# Fitting a nanobody to a Pandoraea DUF551 protein

The target is a DUF551 domain-containing protein from Pandoraea, and the sequence used here may represent just one domain. Its binding site combines loops and strands, with hydrophobic side chains set among charged ones.

Target sequence: MRQDDWISANERLPKPSSGCSCVVVLVTVNDPSLLRDGEPAFIDIATYWRDRGIWTISCRSADRSVSDFPVQVSHWMPLPAPPTVD

Starting nanobody (VHH): QVQLQESGGGLVQAGGSLRLSCAASGRTSDIKRMGWFRQAPGKEREFVATVNLVDGITVYADFVKGRFTLSRDNAKNMVYLQMNSLKPEDTAVYYCGANEVIFVGGRRERKGYWGQGTQVTVSS

Predicted complex (target, then binder):
Amino acid sequence: MRQDDWISANERLPKPSSGCSCVVVLVTVNDPSLLRDGEPAFIDIATYWRDRGIWTISCRSADRSVSDFPVQVSHWMPLPAPPTVD
Amino acid sequence: QVQLQESGGGLVQAGGSLRLSCAASGRTSDIKRMGWFRQAPGKEREFVATVNLVDGITVYADFVKGRFTLSRDNAKNMVYLQMNSLKPEDTAVYYCGANEVIFVGGRRERKGYWGQGTQVTVSS
């Protein structure tokens, strides 16, 4: 992927498919609560909830207090389509 | 490791106000985010308001529309939710939540905590 494919979340937000309230995309996460001192933003998969105006990063915790908290993201891009199989 | 205790719930008339409090105790040094969630009967628990304890930025759910204010007292490990202009649809159990983040080797580990909840009932 090229660096210039990233879209600033401050400039434009992803749009869910018609009839959907959320969309899953690649993001760069710049949330200070999730970074070590001096650590740059990291890449993850996140859900944008258009009906709530927030981003979340799901995890495999049974405790939803981890997965339900909003996170701060800086940039996003659409997920690539799955590869085609022969 | 971390215990969260809510207080301040109760019965109030529509248009009224309540102030919820959440006290965090135990090993709180790695708590990075705290906030309020609610669950009405037959519904999923939903985000109400959170604060990032690292940068102080507060995020509110859209339905709040300026009626609720989250604040904190770092000296007492407390967060508060001032709820004004309450509506019957605000009736729910309100939970304090907290999110611990620690760094183990090259990984970040996240752990969440819930309080037991406090009932808010808004009558018409």
């Amino acid at each position: 992927m090229r660096q210039d494919d990233w879209i600033s979340a401050n400039e434009r937000l992803p749009k869910p498919s018609s009839g959907c309230s959320c969309v899953v995309v690649l993001v760069t996460v710049n949330d200070p609560s999730l970074l070590r001192d001096g650590e740059p933003a990291f890449i993850d998969i996140a859900t944008y909830w258009r009906d709530r105006g927030i981003w979340t990063i799901s995890c495999r915790s049974a405790d939803r207090s981890v997965s339900d908290f909003p996170v701060q993201v800086s940039h996003w891009m659409p997920l690539p389509a799955p590869p085609t199989v022969d | 490791q971390v215990q969260l205790q809510e207080s301040g719930g109760g019965l109030v008339q529509a248009g009224g106000s309540l102030r919820l409090s959440c006290a965090a105790s135990g090993r709180t040094s790695d708590i990075k985010r705290m906030g309020w969630f609610r669950q009405a009967p037959g519904k999923e628990r939903e985000f109400v308001a959170t604060v990032n304890l690292v940068d102080g930025i507060t995020v509110y759910a859209d339905f709040v529309k300026g009626r609720f204010t989250l604040s904190r007292d770092n000296a007492k490990n407390m967060v508060y939710l001032q709820m004004n202009s309450l509506k019957p649809e605000d009736t729910a159990v309100y939970y304090c939540g907290a999110n611990e983040v620690i760094f183990v080797g090259g990984r970040r580990e996240r752990k969440g905590y819930w309080g037991q909840g406090t009932q808010v009932t808004v009558s018409s």

Numbering runs sequentially along each chain. Target residues are always identified as such, and all others belong to the nanobody. Every structure and binding outcome here is a computational prediction, not a measurement.

At the outset, the nanobody's first two binding loops, CDR1 and CDR2, meet target Asp31, Pro32 and Ser33, and join the framework around target Phe69 and Pro70. The third loop, CDR3, lies along target Leu34, Leu35 and Arg36. Each variant is built from and compared with the incumbent, the best design so far.

## CDR3 and the target loop around Leu34

Problem: What does Asn99→Arg + Gly112→Ala, at opposite ends of CDR3, do to the starting design?

Solution: The pair is predicted to be beneficial, and this variant becomes the incumbent. Asn99 only rests against target Phe69. The longer, charged arginine keeps that contact, forms a salt bridge with target Asp31, hydrogen-bonds to target Ser33 and the backbone of target Pro70, and reaches target Leu34 and Cys59. Ala112 gains a backbone hydrogen bond with target Arg60 and meets target Phe69. The pose also shifts, and Arg110 pairs with target Asp44. Neither substitution can be credited alone.

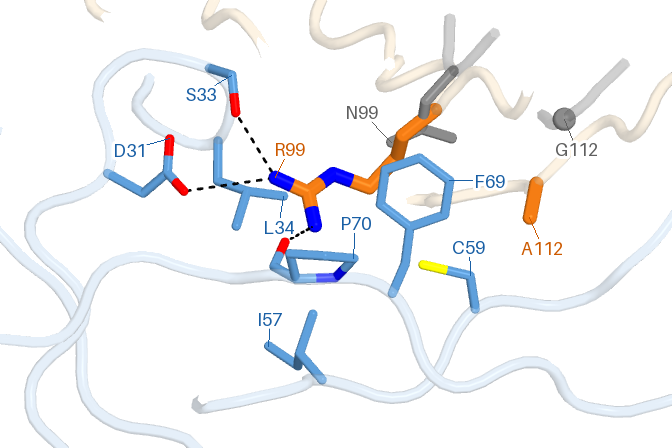
Asn99→Arg + Gly112→Ala near target Asp31, Ser33 and Phe69, with old side chains gray, new ones orange and target residues blue. Throughout, dashed lines are the polar contacts of just the one model drawn; the discussion ignores those that don't recur across predictions.

Problem: How does Ala98→Leu + Phe103→His, both in CDR3, compare?

Solution: It ranks far lower. In the incumbent, Ala98 grazes target Phe69, while Phe103 lies against target Leu35 and Arg36. Leucine adds bulk and histidine makes the ring more polar, but the variant cannot be placed reliably on the target, so contacts offer no explanation.

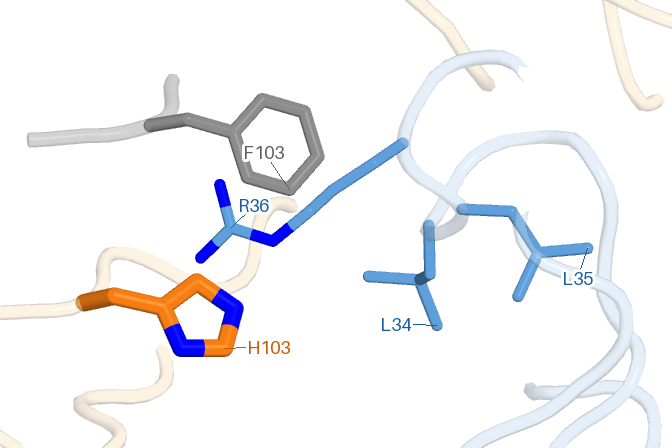
Phe103→His laid onto the incumbent's pose, beside target Leu34, Leu35 and Arg36.

Problem: What follows from Phe103→Met + Gly106→Ala, in the middle of CDR3?

Solution: Predicted affinity falls sharply. Methionine loses target Leu35 and only brushes target Arg36, and Ala106 lacks the backbone hydrogen bond that glycine makes to that arginine. The loop may need a flat ring, glycine's backbone freedom, or both.

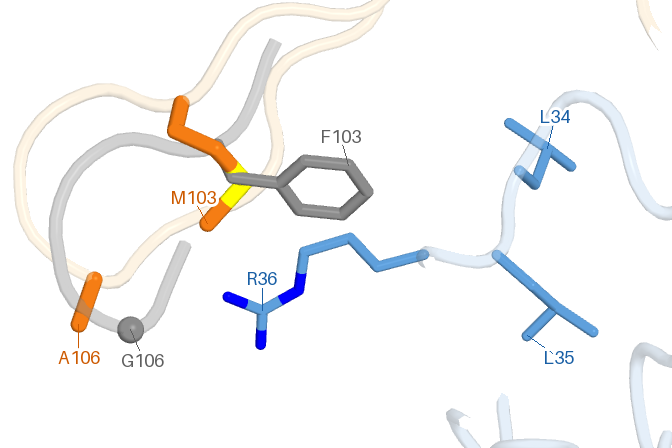
Phe103→Met + Gly106→Ala beside target Leu34, Leu35 and Arg36.

Problem: In the same stretch, how does Phe103→Tyr + Gly105→Met fare?

Solution: It comes out far behind in the prediction. Tyrosine adds a hydroxyl to the ring, and methionine replaces a glycine that just skims target Arg36. Either could disturb the loop's fit, but without a trustworthy pose the cause remains open.

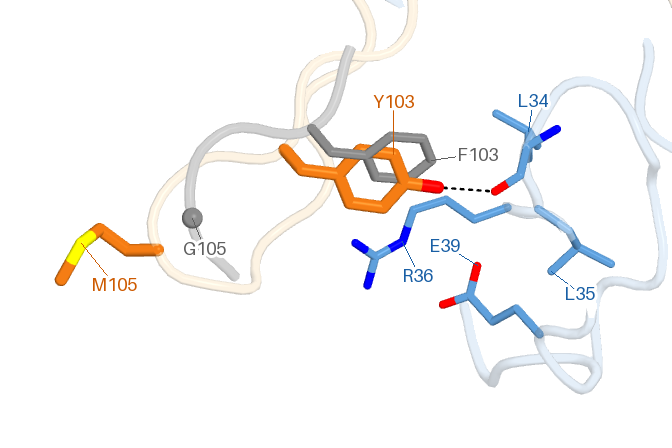
Phe103→Tyr + Gly105→Met with target Leu35, Arg36 and Glu39.

Problem: What happens when Arg99→Ile + Arg110→Asn replaces two CDR3 arginines?

Solution: The change is predicted to diminish binding greatly. Ile99 still touches target Cys59 and Phe69 but cannot make arginine's polar links. In the incumbent, Arg110 pairs with target Asp44, lies along target Ile57 and Cys59, and hydrogen-bonds to the target backbone at Ser58 and Arg60. The short Asn110 keeps only glancing contacts. Losing so much with little in return probably explains the drop.

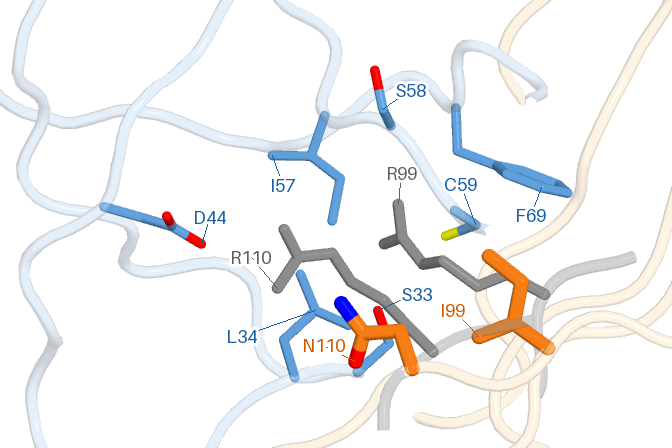
Arg99→Ile + Arg110→Asn among target Asp44, Ile57, Cys59 and Phe69.

Problem: What happens when Arg99→Leu + Arg110→Ile replaces the same arginines?

Solution: This pair is predicted to be neutral, and the incumbent stays. The arginines' polar links disappear again, but Leu99 settles against target Val66 and Phe69, and Ile110 against target Leu34 and Val66. Framework Arg45 also gains a salt bridge with target Asp68. The new hydrophobic packing and charge pair appear to compensate, suggesting that this surface can be covered in more than one way.

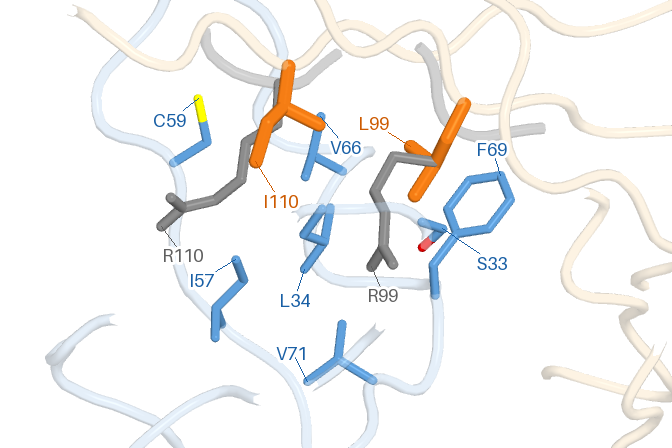
Arg99→Leu + Arg110→Ile among target Leu34, Val66 and Phe69.

Problem: Where does the CDR3 pair Phe103→Tyr + Arg110→His rank?

Solution: It ranks much lower. Tyr103 stays on target Arg36 and hydrogen-bonds to target Glu39, but leaves target Leu35. His110 retains packing and the backbone bond with target Arg60, while losing the links to target Asp44 and Ser58. The added hydrogen bond apparently cannot repay these losses, although the share of each substitution is unknown.

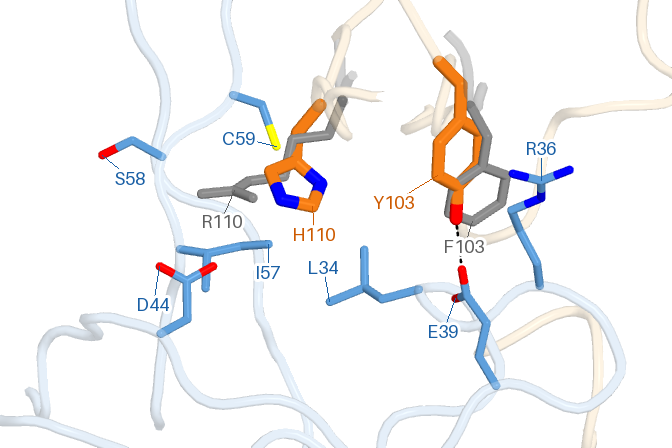
Phe103→Tyr + Arg110→His near target Arg36, Glu39, Asp44 and Ile57.

## CDR1 and the target surface around Ser33 and Phe69

Problem: What is the effect of Lys32→Thr + Phe103→Gln, in CDR1 and CDR3 respectively?

Solution: The combination is predicted to be strongly deleterious. Thr32 preserves lysine's contact with target Ser33 and adds a hydrogen bond to its backbone. Gln103, however, scarcely reaches target Arg36, while Val101 leaves target Leu34 and Arg108 leaves target Phe42. Loosened CDR3 packing is the likelier cause, though the substitutions are not tested separately.

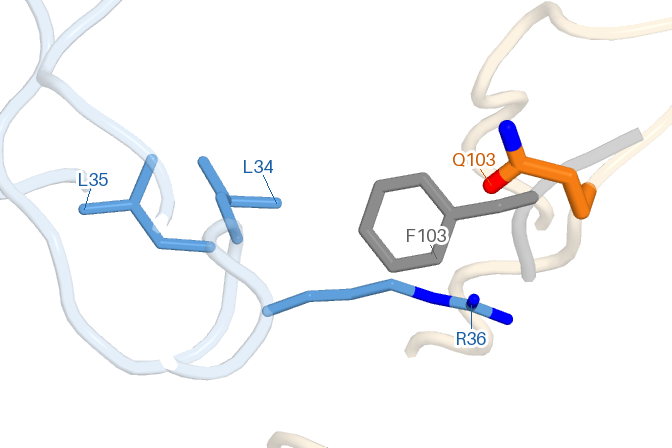
Phe103→Gln beside target Leu34, Leu35 and Arg36.

Problem: How does the design respond to Arg33→Tyr + Gly97→Asp, in CDR1 and at the base of CDR3?

Solution: Predicted affinity falls steeply. Tyr33 trades arginine's salt bridge with target Asp31 for a hydrogen bond and rests on target Phe69 and Pro70. Asp97 finds no lasting partner on the target. Meanwhile, framework Phe37 loses target Phe69 and Pro70, and Phe47 also loses that proline. The new ring or the new charge may be unsettling this hydrophobic cluster.

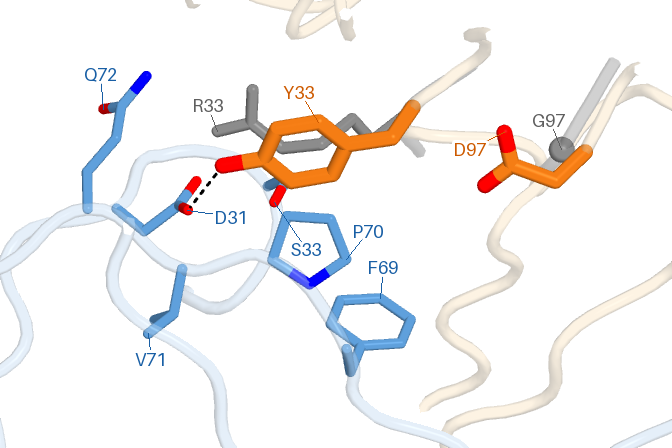
Arg33→Tyr + Gly97→Asp with target Asp31, Phe69 and Pro70.

Problem: What comes of Asp30→Asn + Arg33→Gln, both in CDR1?

Solution: The variant comes out ahead in the prediction and becomes the incumbent, retaining Arg99 and Ala112. Gln33 gives up the salt bridge with target Asp31, stays on target Phe69 and hydrogen-bonds to the backbone of target Pro70. Arg99 also loses its bridge to target Asp31, but the framework closes on target Asp68, through a salt bridge from Arg45 and packing from Phe37 and Trp114. The smaller amide at position 33 may permit this seating. Position 30 has no steady contact before or after, though removing its charge could matter too.

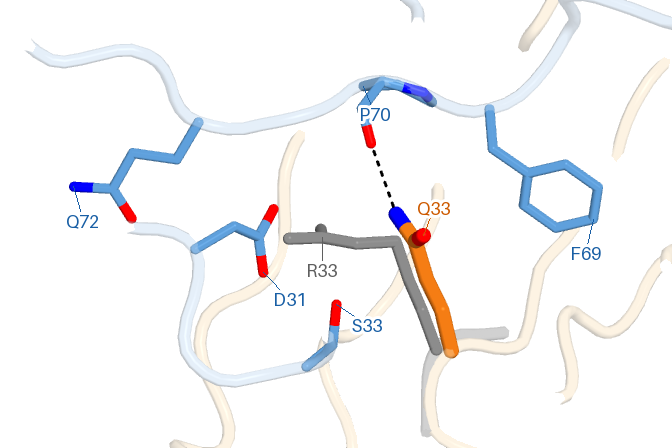
Arg33→Gln beside target Asp31, Phe69 and Pro70.

Problem: How does Lys32→His + Gly97→Tyr, in CDR1 and CDR3, compare with this incumbent?

Solution: It ranks far lower. Beforehand, Lys32 leans on target Ser33 and Gly97 lightly touches target Phe69. There may be little room for a side chain at position 97, but no dependable pose emerges to test that idea.

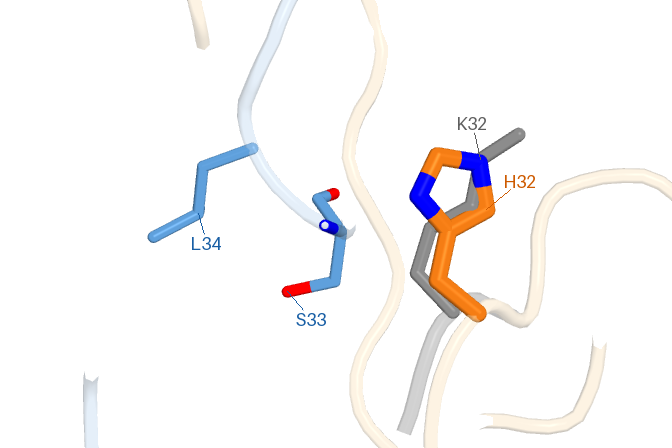
Lys32→His laid onto the incumbent's pose, near target Ser33 and Leu34.

## CDR2 and the flanks of CDR3

Problem: What does Asn52→Met + Arg108→Phe, in CDR2 and CDR3, do?

Solution: It is predicted to diminish binding substantially. Met52 touches target Asp31 without asparagine's hydrogen bond. Phe108 lies against target Leu34 and Phe42, but forfeits arginine's salt bridge with target Glu39 and its bond to the backbone of target Leu34. Arg45 also parts from target Asp68. Hydrophobic contact seems a poor replacement beside these acidic groups.

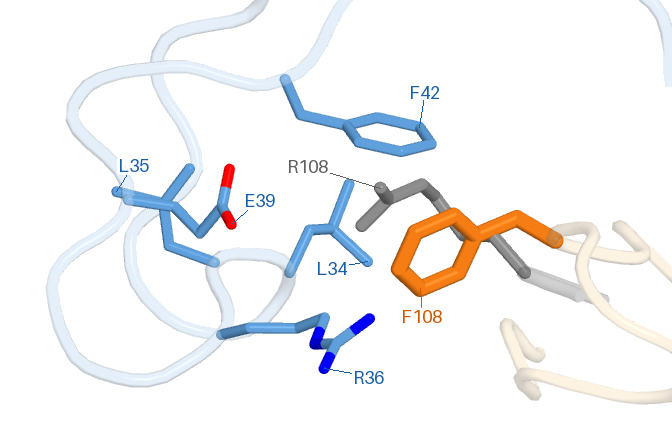
Arg108→Phe among target Leu34, Glu39 and Phe42.

Problem: Which way, if any, does Asp55→Gly + Ala98→Ile, again in CDR2 and CDR3, move the design?

Solution: Predicted affinity falls. Glycine removes the side chain resting on target Pro32, while Ile98, despite its bulk, still only grazes target Phe69. Arg99 regains target Asp31, Ser33 and Cys59, but Gln33 loses target Phe69, and Phe37 and Arg45 lose target Asp68. The losses appear to outweigh the gains.

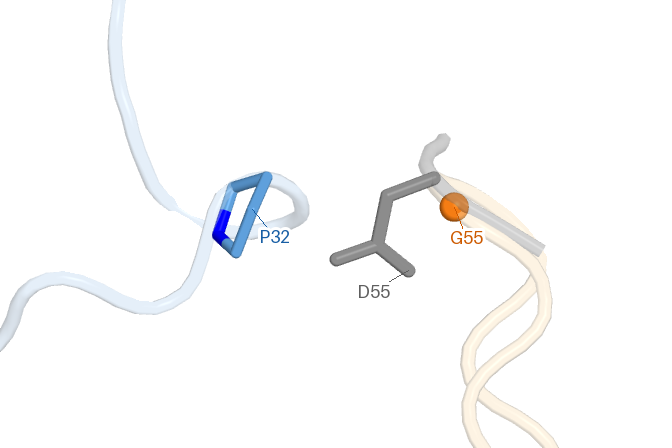
Asp55→Gly beside target Pro32.

Problem: How does Ala98→Gly + Arg99→Lys, near the base of CDR3, fare?

Solution: It comes out about level in the prediction, so the incumbent remains. Gly98, like alanine, hardly meets the target. Lys99 keeps the positive charge and the contact with target Phe69, exchanging target Leu34 for target Cys59 and a hydrogen bond to target Ser33. Framework contacts with target Asp68 vanish, perhaps offset by Thr50 and Val59 settling on target Pro70.

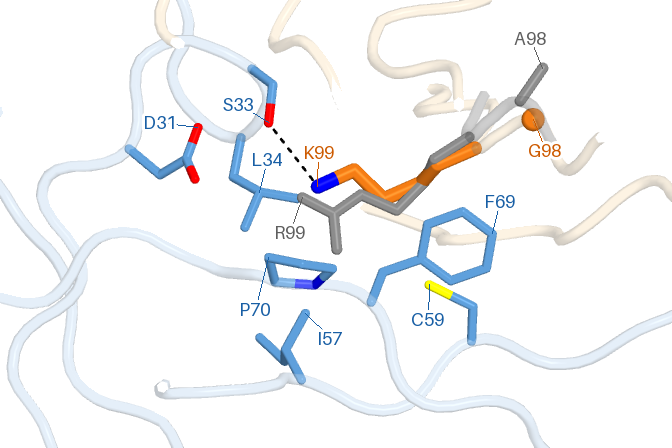
Ala98→Gly + Arg99→Lys near target Ser33, Leu34, Cys59 and Phe69.

Problem: What results from Val54→Leu + Ala112→Phe, in CDR2 and CDR3?

Solution: The pair is predicted to be highly deleterious. Leu54 keeps target Pro32 but loses target Ser33. Phe112 reaches target Phe69 but lacks alanine's backbone bond with target Arg60. The salt bridges from Arg110 to target Asp44 and from Arg45 to target Asp68 also break, suggesting that the added bulk displaces other parts of the interface.

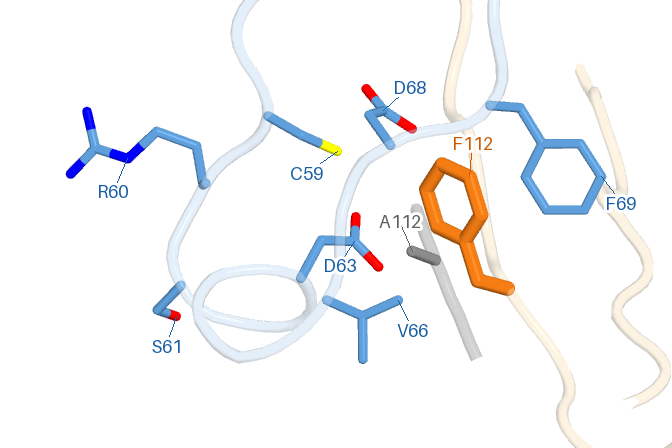
Ala112→Phe among target Arg60, Asp68 and Phe69.

Problem: Where does Thr50→Pro + Asn52→Asp, both in CDR2, rank?

Solution: It ranks lower. Pro50 makes fuller contact with target Pro70 than threonine does, but Asp52 puts a negative charge beside target Asp31, where asparagine offers a hydrogen bond. Asp55 also loses target Pro32, and Arg45 loses target Asp68. Repulsion is a plausible cause, although proline's rigid backbone may contribute.

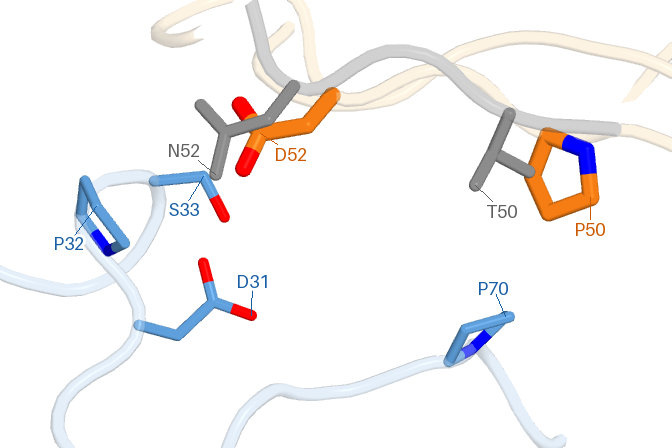
Thr50→Pro + Asn52→Asp near target Asp31, Pro32 and Pro70.

## The whole interface

The best design carries Asp30→Asn + Arg33→Gln + Asn99→Arg + Gly112→Ala. It ranks far higher than the starting nanobody, and its interface is predicted with confidence.

Final sequence: QVQLQESGGGLVQAGGSLRLSCAASGRTSNIKQMGWFRQAPGKEREFVATVNLVDGITVYADFVKGRFTLSRDNAKNMVYLQMNSLKPEDTAVYYCGAREVIFVGGRRERKAYWGQGTQVTVSS

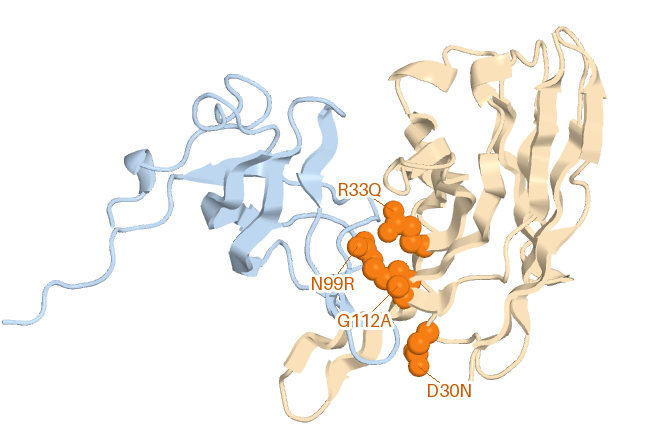
The final complex, with the target pale blue, the nanobody pale orange and the side chains that differ from the start shown as orange spheres.

The predictions favor a binder that surrounds target Phe69 and Pro70 with the framework aromatics Phe37, Phe47 and Trp114 and a neutral amide at position 33, while Arg45 pairs with target Asp68. They favor arginine at positions 99 and 110, combining long-range reach, packing and a salt bridge from Arg110 to target Asp44. Lys99 with Gly98, or Leu99 with Ile110, does about as well in the design where each is tried. A small Ala112 accompanies backbone pairing with target Arg60.

Along the target loop, the preferred pattern is a hydrogen-bond donor at position 52 facing target Asp31, Val54 and Asp55 against target Pro32, and a positive Arg108 facing target Glu39. Phe103 and its nearby glycines belong beside target Leu35 and Arg36, as every variant replacing that ring ranks far lower.

The predictions argue against bulk at positions 97, 98 and 112, an acid facing target Asp31, and shorter polar residues at position 110. Because every substitution is tried with a partner, these preferences for individual positions remain inferences.